An exposed β-strand poses a particular chemical problem for a binder. Its backbone groups need hydrogen-bond partners at least as good as water, while the greasy and charged side chains around it each need suitable neighbors. The target here, a Uma2 family endonuclease from Actinomycetes, offered such a site, made of strands and flanking loops.

Target sequence: MTGILLDVPFEISDGKLEIMPPPSIWHQMTARRIETLLEARYPAAVSDVTTAIGDNGRRPDVLALHVPLEEIIRQRLRAAVPDMIEVAVEVISHDYTDKANDAVSVRRDREVKFHEYAAAGIPEYWIVDEVAEDPVDASVEIYHLRDGSYVPVALVRLSALLAGQAQIPDRA

Starting design, a 76-residue minibinder: RFDLYGLTIPVDFKGSRRGRRRAFERLERYFDREYGLDFSPFLDSLEIGEDSSRADFFDALREFLSAVAQQLAEQQ

Predicted complex (target, then binder):
Amino acid sequence: MTGILLDVPFEISDGKLEIMPPPSIWHQMTARRIETLLEARYPAAVSDVTTAIGDNGRRPDVLALHVPLEEIIRQRLRAAVPDMIEVAVEVISHDYTDKANDAVSVRRDREVKFHEYAAAGIPEYWIVDEVAEDPVDASVEIYHLRDGSYVPVALVRLSALLAGQAQIPDRA
Amino acid sequence: RFDLYGLTIPVDFKGSRRGRRRAFERLERYFDREYGLDFSPFLDSLEIGEDSSRADFFDALREFLSAVAQQLAEQQ
């Protein structure tokens, strides 16, 4: 098993190994923009870090952490856990070639992870999607945890957040 | 190029140490059956023990999947 280590992104979901397709350029740039936005607000923001949630292994597109990046590095942490997480972000990856697979991908972020992350006690969840009328932009749905469930608190454009024309709601 | 993308493999992971090793046994059988690949040497060298963490398990999965992807690319 020697040689060049290839990155094969995966998740563990309810006893299944799910191998993720490579993200689009739009997906990668959108996640990077959100990482930068959250890094200015939280002690650390990271992308594509394996996250242990119950018996599952997730790979959220962006995490904002309340643990300083220096401490993460000093402790050699290789996986995140819910106790570290202030915000989890998923950028929807659409499949325009397979409608059934697209529906599965959308449902994973909007229903499966939505309930799983809430049950894990993650205080804030962002669902990020394409904007048909402006394909460079993104829509950002922001949810806060209340009594074990996510409630919607904002629907904004990523461009507006980046320009300071909209604000990330403070958690109560 | 990588026929792995979008694949879902039922490995019946139950979260225990025994379940983690059994997941690799199921993966080895899956790739033997579906692709004719022999990863029994990986199983023989697998060090998932009493003090292994969830991160150790995820690292082992990364290494396994990297090895699979490399062998599939070489078989093209």
């Amino acid at each position: 098993m020697t040689g060049i280590l290839l990155d094969v992104p995966f998740e563990i979901s309810d006893g299944k190994l799910e191998i993720m397709p490579p993200p689009s350029i739009w997906h990668q740039m959108t996640a990077r923009r959100i990482e930068t936005l959250l890094e200015a607000r939280y002690p650390a923001a990271v992308s594509d870090v394996t996250t242990a949630i119950g018996d599952n292994g997730r790979r959220p597109d962006v995490l904002a952490l309340h643990v300083p990046l220096e401490e993460i590095i000093r402790q050699r942490l290789r996986a995140a856990v819910p106790d570290m997480i202030e915000v989890a972000v998923e950028v929807i990856s659409h499949d325009y070639t397979d409608k059934a697979n697209d529906a599965v991908s959308v449902r994973r972020d909007r229903e499966v992870k939505f309930h799983e992350y809430a049950a894990a006690g993650i205080p804030e969840y962002w669902i990020v999607d394409e904007v048909a009328e402006d394909p460079v932009d993104a829509s950002v749905e922001i949810y806060h945890l209340r009594d074990g469930s996510y409630v919607p608190v904002a629907l904004v454009r990523l461009s507006a957040l980046l320009a300071g024309q909209a604000q990330i709601p403070d958690r109560a | 190029r990588f026929d792995l993308y979008g694949l879902t493999i039922p490995v019946d992971f139950k979260g225990s140490r025994r379940g983690r090793r059994r997941a690799f046994e199921r993966l080895e059988r899956y790739f033997d059956r579906e692709y004719g690949l022999d990863f029994s040497p990986f199983l023989d060298s697998l060090e998932i023990g009493e003090d292994s963490s969830r991160a150790d398990f995820f690292d082992a999965l990364r290494e396994f999947l990297s090895a699979v992807a490399q062998q599939l690319a070489e078989q093209q």

Structures and effects on binding all came from a computer model, and none was measured.

In the starting design, the binder's strand and the loop after it paired with the backbone of the target's G15, L17 and I19. Its third helix lay across the target's V8, F10 and I12 and reached the target's R78.

Trial 1 made two substitutions, D12G+A69Q, and the result was predicted to bind more tightly. In the loop after the binder's strand, glycine kept the backbone hydrogen bond that aspartate had made with the target's G15. On the third helix, alanine had only grazed the target's L6 and V8, whereas the longer glutamine rested against both. That added contact may have helped, though neither substitution was tested alone. Both went into the running best.

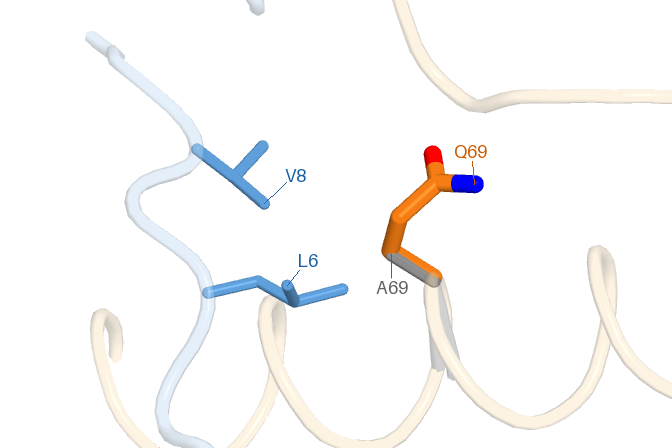
A69Q beside the target's L6 and V8, with the old side chain in gray, the new one in orange and target residues in blue. In every panel, a dashed line is a polar contact in that particular model; the description keeps to bonds found in a majority of the models.

In trial 2, G6F in the binder's strand was expected to give a much weaker binder. Phenylalanine kept glycine's backbone bond to the target's I19 and reached the target's P21, D95 and N101. However, the binder's S66, Q69 and Q70 all lost touch with the target's L6, suggesting that making room for the ring disturbed the fit elsewhere.

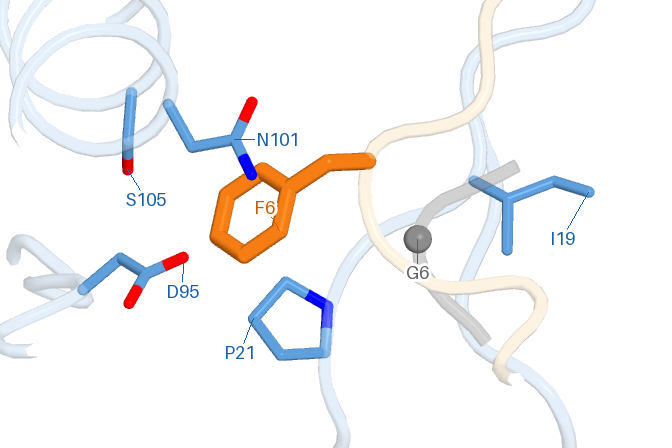
G6F with the target's I19, P21, D95, N101 and S105.

Trial 3, D56N on the third helix, was predicted to bind more weakly. Aspartate had formed a salt bridge with the target's R78, but asparagine, similar in shape and uncharged, found no lasting partner. The binder's Q70 also left the target's L6. The missing charge was the likeliest cause.

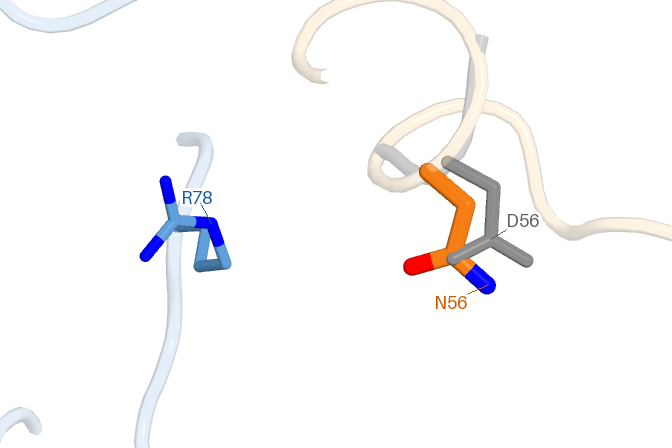
D56N and the target's R78.

With D56I in trial 4, the model again judged binding less likely than for the running best. Hydrophobic isoleucine could not replace the salt bridge and made no stable contact with the target. The binder's F13 also gave up a backbone bond to the target's G15 while gaining contact with the target's D55.

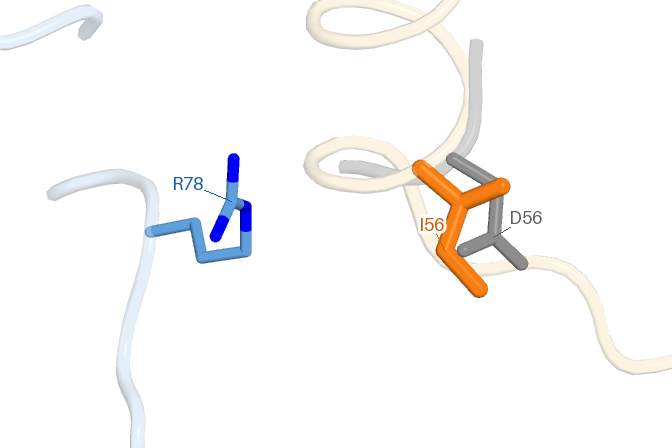
D56I and the target's R78.

Trial 5 combined F58Y+L65I, both on the third helix, and predicted binding fell sharply. Tyrosine kept phenylalanine's contacts with the target's I12, T50 and G57 and added a hydrogen bond to the G57 backbone, but lost the target's A52. Isoleucine touched the same target residues as leucine had: V8, F10 and L17. Next door, the binder's S66 lost its hydrogen bond and packing with the target's L6. Either the added hydroxyl or isoleucine's branching near the backbone could have unsettled the helix.

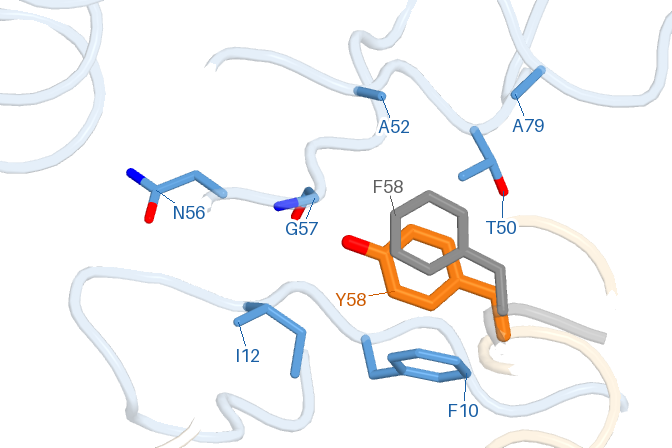
F58Y among the target's F10, I12, T50, A52, N56, G57 and A79.

I9W, in the binder's strand, made trial 6 far less likely to bind, by the model. Isoleucine had both lain against the target's L17 and hydrogen-bonded to its backbone. With tryptophan, the model could not place the binder reliably, perhaps because the large ring did not fit between the paired strand and its surroundings.

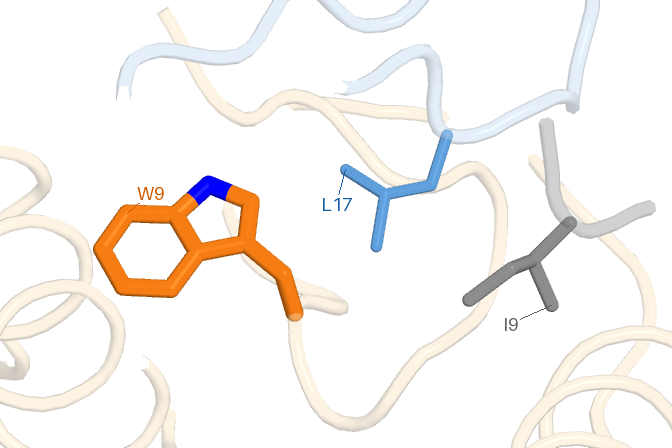
I9W, overlaid on the earlier design's pose, with the target's L17.

Trial 7 put F57W+D59Y on the third helix and was expected to be a much weaker binder. Tryptophan lost phenylalanine's contact with the target's I12, and tyrosine merely leaned on the target's R78 where aspartate had made a salt bridge. New salt bridges, from the binder's R54 and R62 to the target's D55 and D7 respectively, apparently did not compensate. The binder's S66 and Q70 also slipped off the target's L6. The blame could not be divided between the two substitutions.

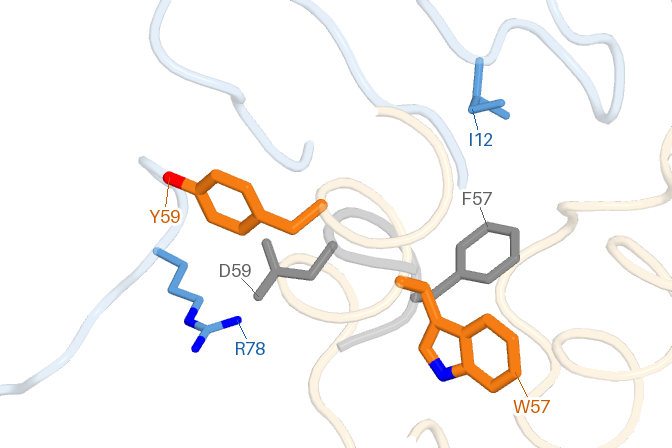
F57W+D59Y with the target's I12 and R78.

For trial 8, P10A+A55G, the prediction was much weaker binding. The binder's strand proline had only brushed the target's G15 and K16, and the helix alanine had touched the target's R78. The variant had no trustworthy modelled pose. Both substitutions make a backbone more flexible, so either might have loosened the binding shape.

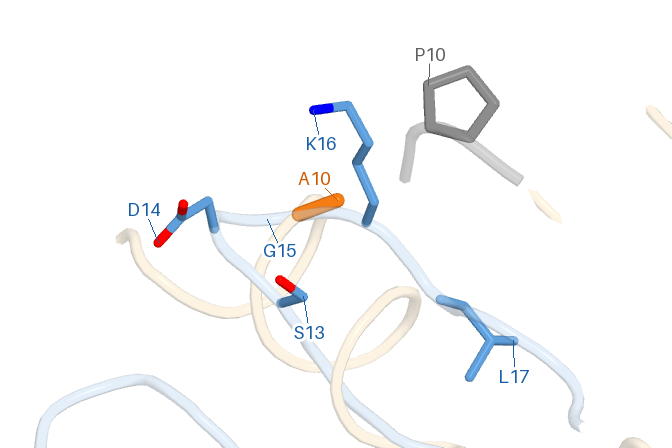
P10A, overlaid on the earlier design's pose, with the target's S13, D14, G15, K16 and L17.

Trial 9 returned to the third helix with D56F, which was predicted to bind more weakly. An aromatic ring can stack against arginine, but this one made no steady contact with the target's R78, and the binder's F58 lost the target's A52. Polar, aliphatic and aromatic replacements had now all fallen short, pointing to a need for the negative charge.

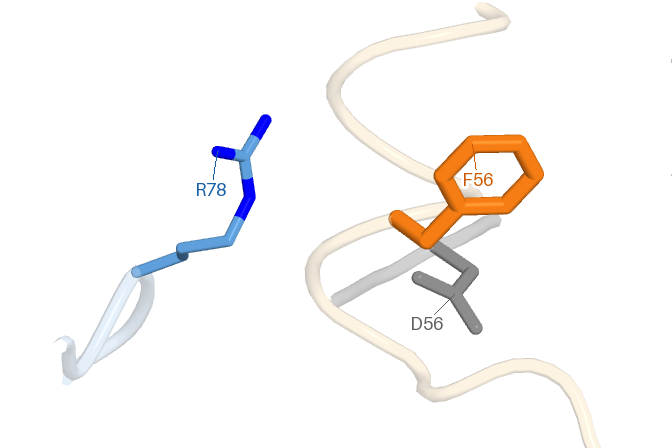
D56F and the target's R78.

V11I, in the loop after the binder's strand, was expected to make a stronger binder in trial 10. Isoleucine preserved valine's backbone bond to the target's G15 and added packing against the target's K16 and L17. The binder's I9 lost its side-chain contact with that L17, and its F13 lost a backbone bond to the target's G15, but the extra carbon seemed to fill space well enough to outweigh this. V11I joined the running best.

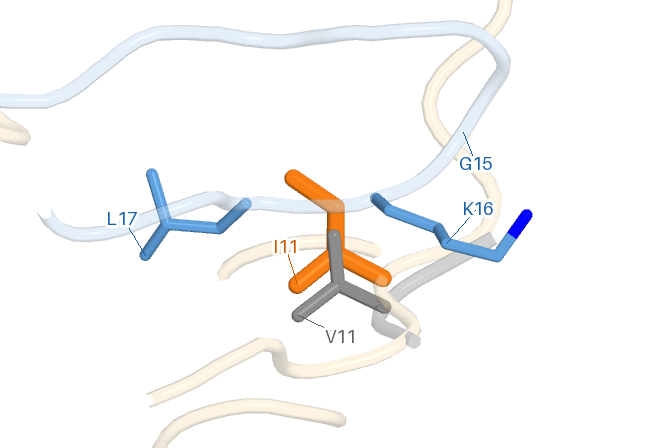
V11I with the target's G15, K16 and L17.

Trial 11 tested L65K on the third helix, and the model found it far less likely to bind. Leucine had nestled among the target's V8, F10 and L17, while the lysine variant could not be positioned with any confidence. Burying a charge in that oily patch would probably be costly.

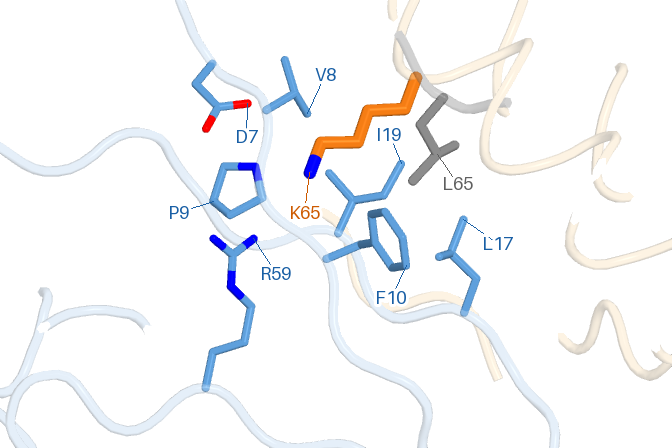
L65K with the target's D7, V8, P9, F10, L17, I19 and R59.

In trial 12, the loop substitution F13Y was predicted to bind more tightly. Tyrosine lay against the target's I12 just as phenylalanine had, and the binder's neighboring K14 gained contact with the target's G15. No hydrogen bond from the new hydroxyl to the target appeared, so the contacts did not fully explain the gain. F13Y was carried forward.

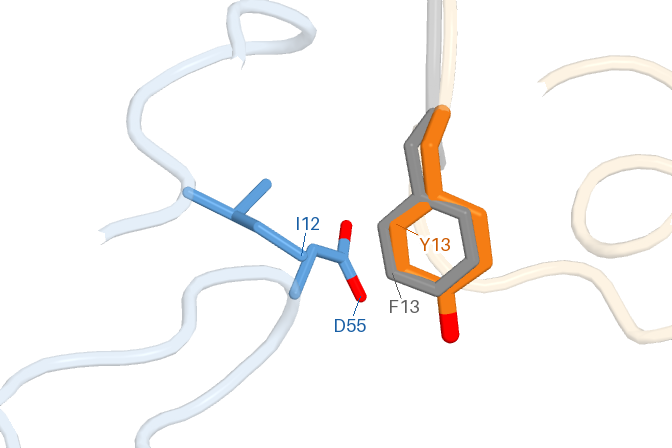
F13Y with the target's I12 and D55.

L61M, on the third helix, left predicted binding about the same in trial 13. Leucine had touched the target's F10 and I12, while flexible methionine touched F10 and L17. The binder's T8 picked up the target's E18, but its F57 and F58 lost the target's I12, and its K14 lost the target's G15. This looked like an exchange of comparable hydrophobic fits, and the running best kept leucine.

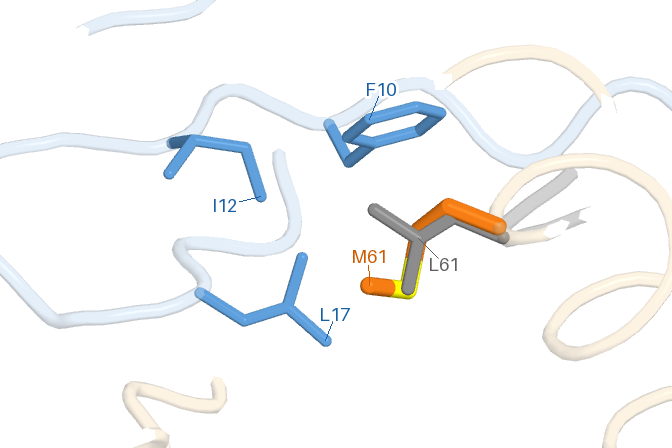
L61M with the target's F10, I12 and L17.

Trial 14, L65Q, was expected to be a far weaker binder. As with lysine, the model found no dependable arrangement to replace leucine's contacts with the target's V8, F10 and L17. Since glutamine is neutral, the patch seemed to disfavor polar groups even without a charge.

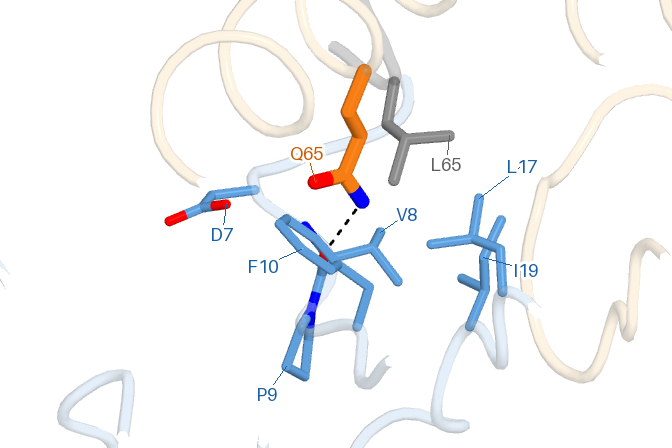
L65Q with the target's D7, V8, P9, F10, L17 and I19.

Trial 15 reversed a charge on the third helix with R54D, and predicted binding was essentially unchanged. Aspartate kept arginine's contact with the target's A52 but lost its hydrogen bond to the backbone of the target's G54, suggesting that this bond contributed little. The running best retained arginine.

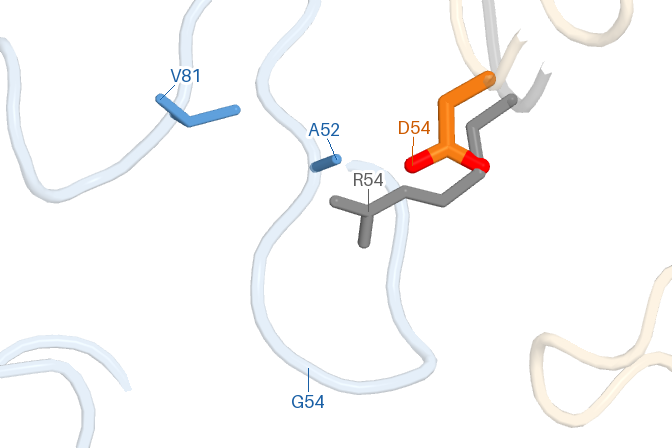
R54D with the target's A52, G54 and V81.

The best design overall came from trial 12 and carried V11I+D12G+F13Y+A69Q. It was predicted to bind much more tightly than the starting design, with an interface modelled at high confidence.

Final sequence: RFDLYGLTIPIGYKGSRRGRRRAFERLERYFDREYGLDFSPFLDSLEIGEDSSRADFFDALREFLSAVQQQLAEQQ

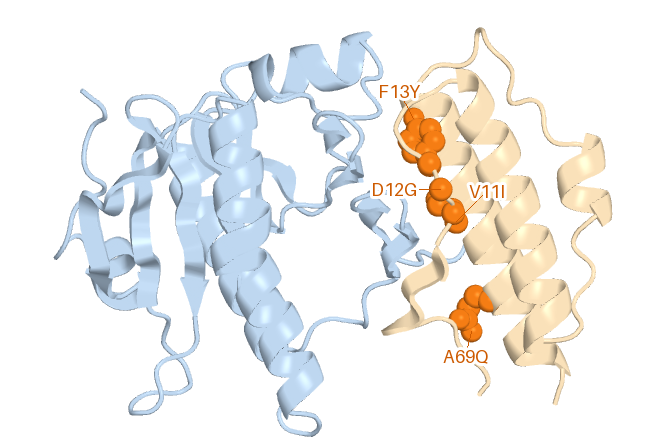
The final complex, with the target in pale blue, the binder in pale orange and side chains that differ from the start as orange spheres.

For this target, the predictions favored a binder that paired with the backbone of the target's G15, L17 and I19, keeping glycine at binder position 6 and isoleucine at 9, followed by isoleucine at 11 and tyrosine at 13. On the third helix, they favored leucine at 65 against the target's V8, F10 and L17, leucine or methionine at 61, and aspartate at 56 facing the target's R78. The best design also kept F57, F58 and D59 and gained G12 and Q69, although these were only tested in pairs. Binder position 54 tolerated either charge.

The changes to avoid, by these predictions, were large rings at binder positions 6 and 9, polar side chains at 65 and loss of the charge at 56. Several variants with weaker predicted binding also pulled the helix off the target's L6, making that contact worth preserving.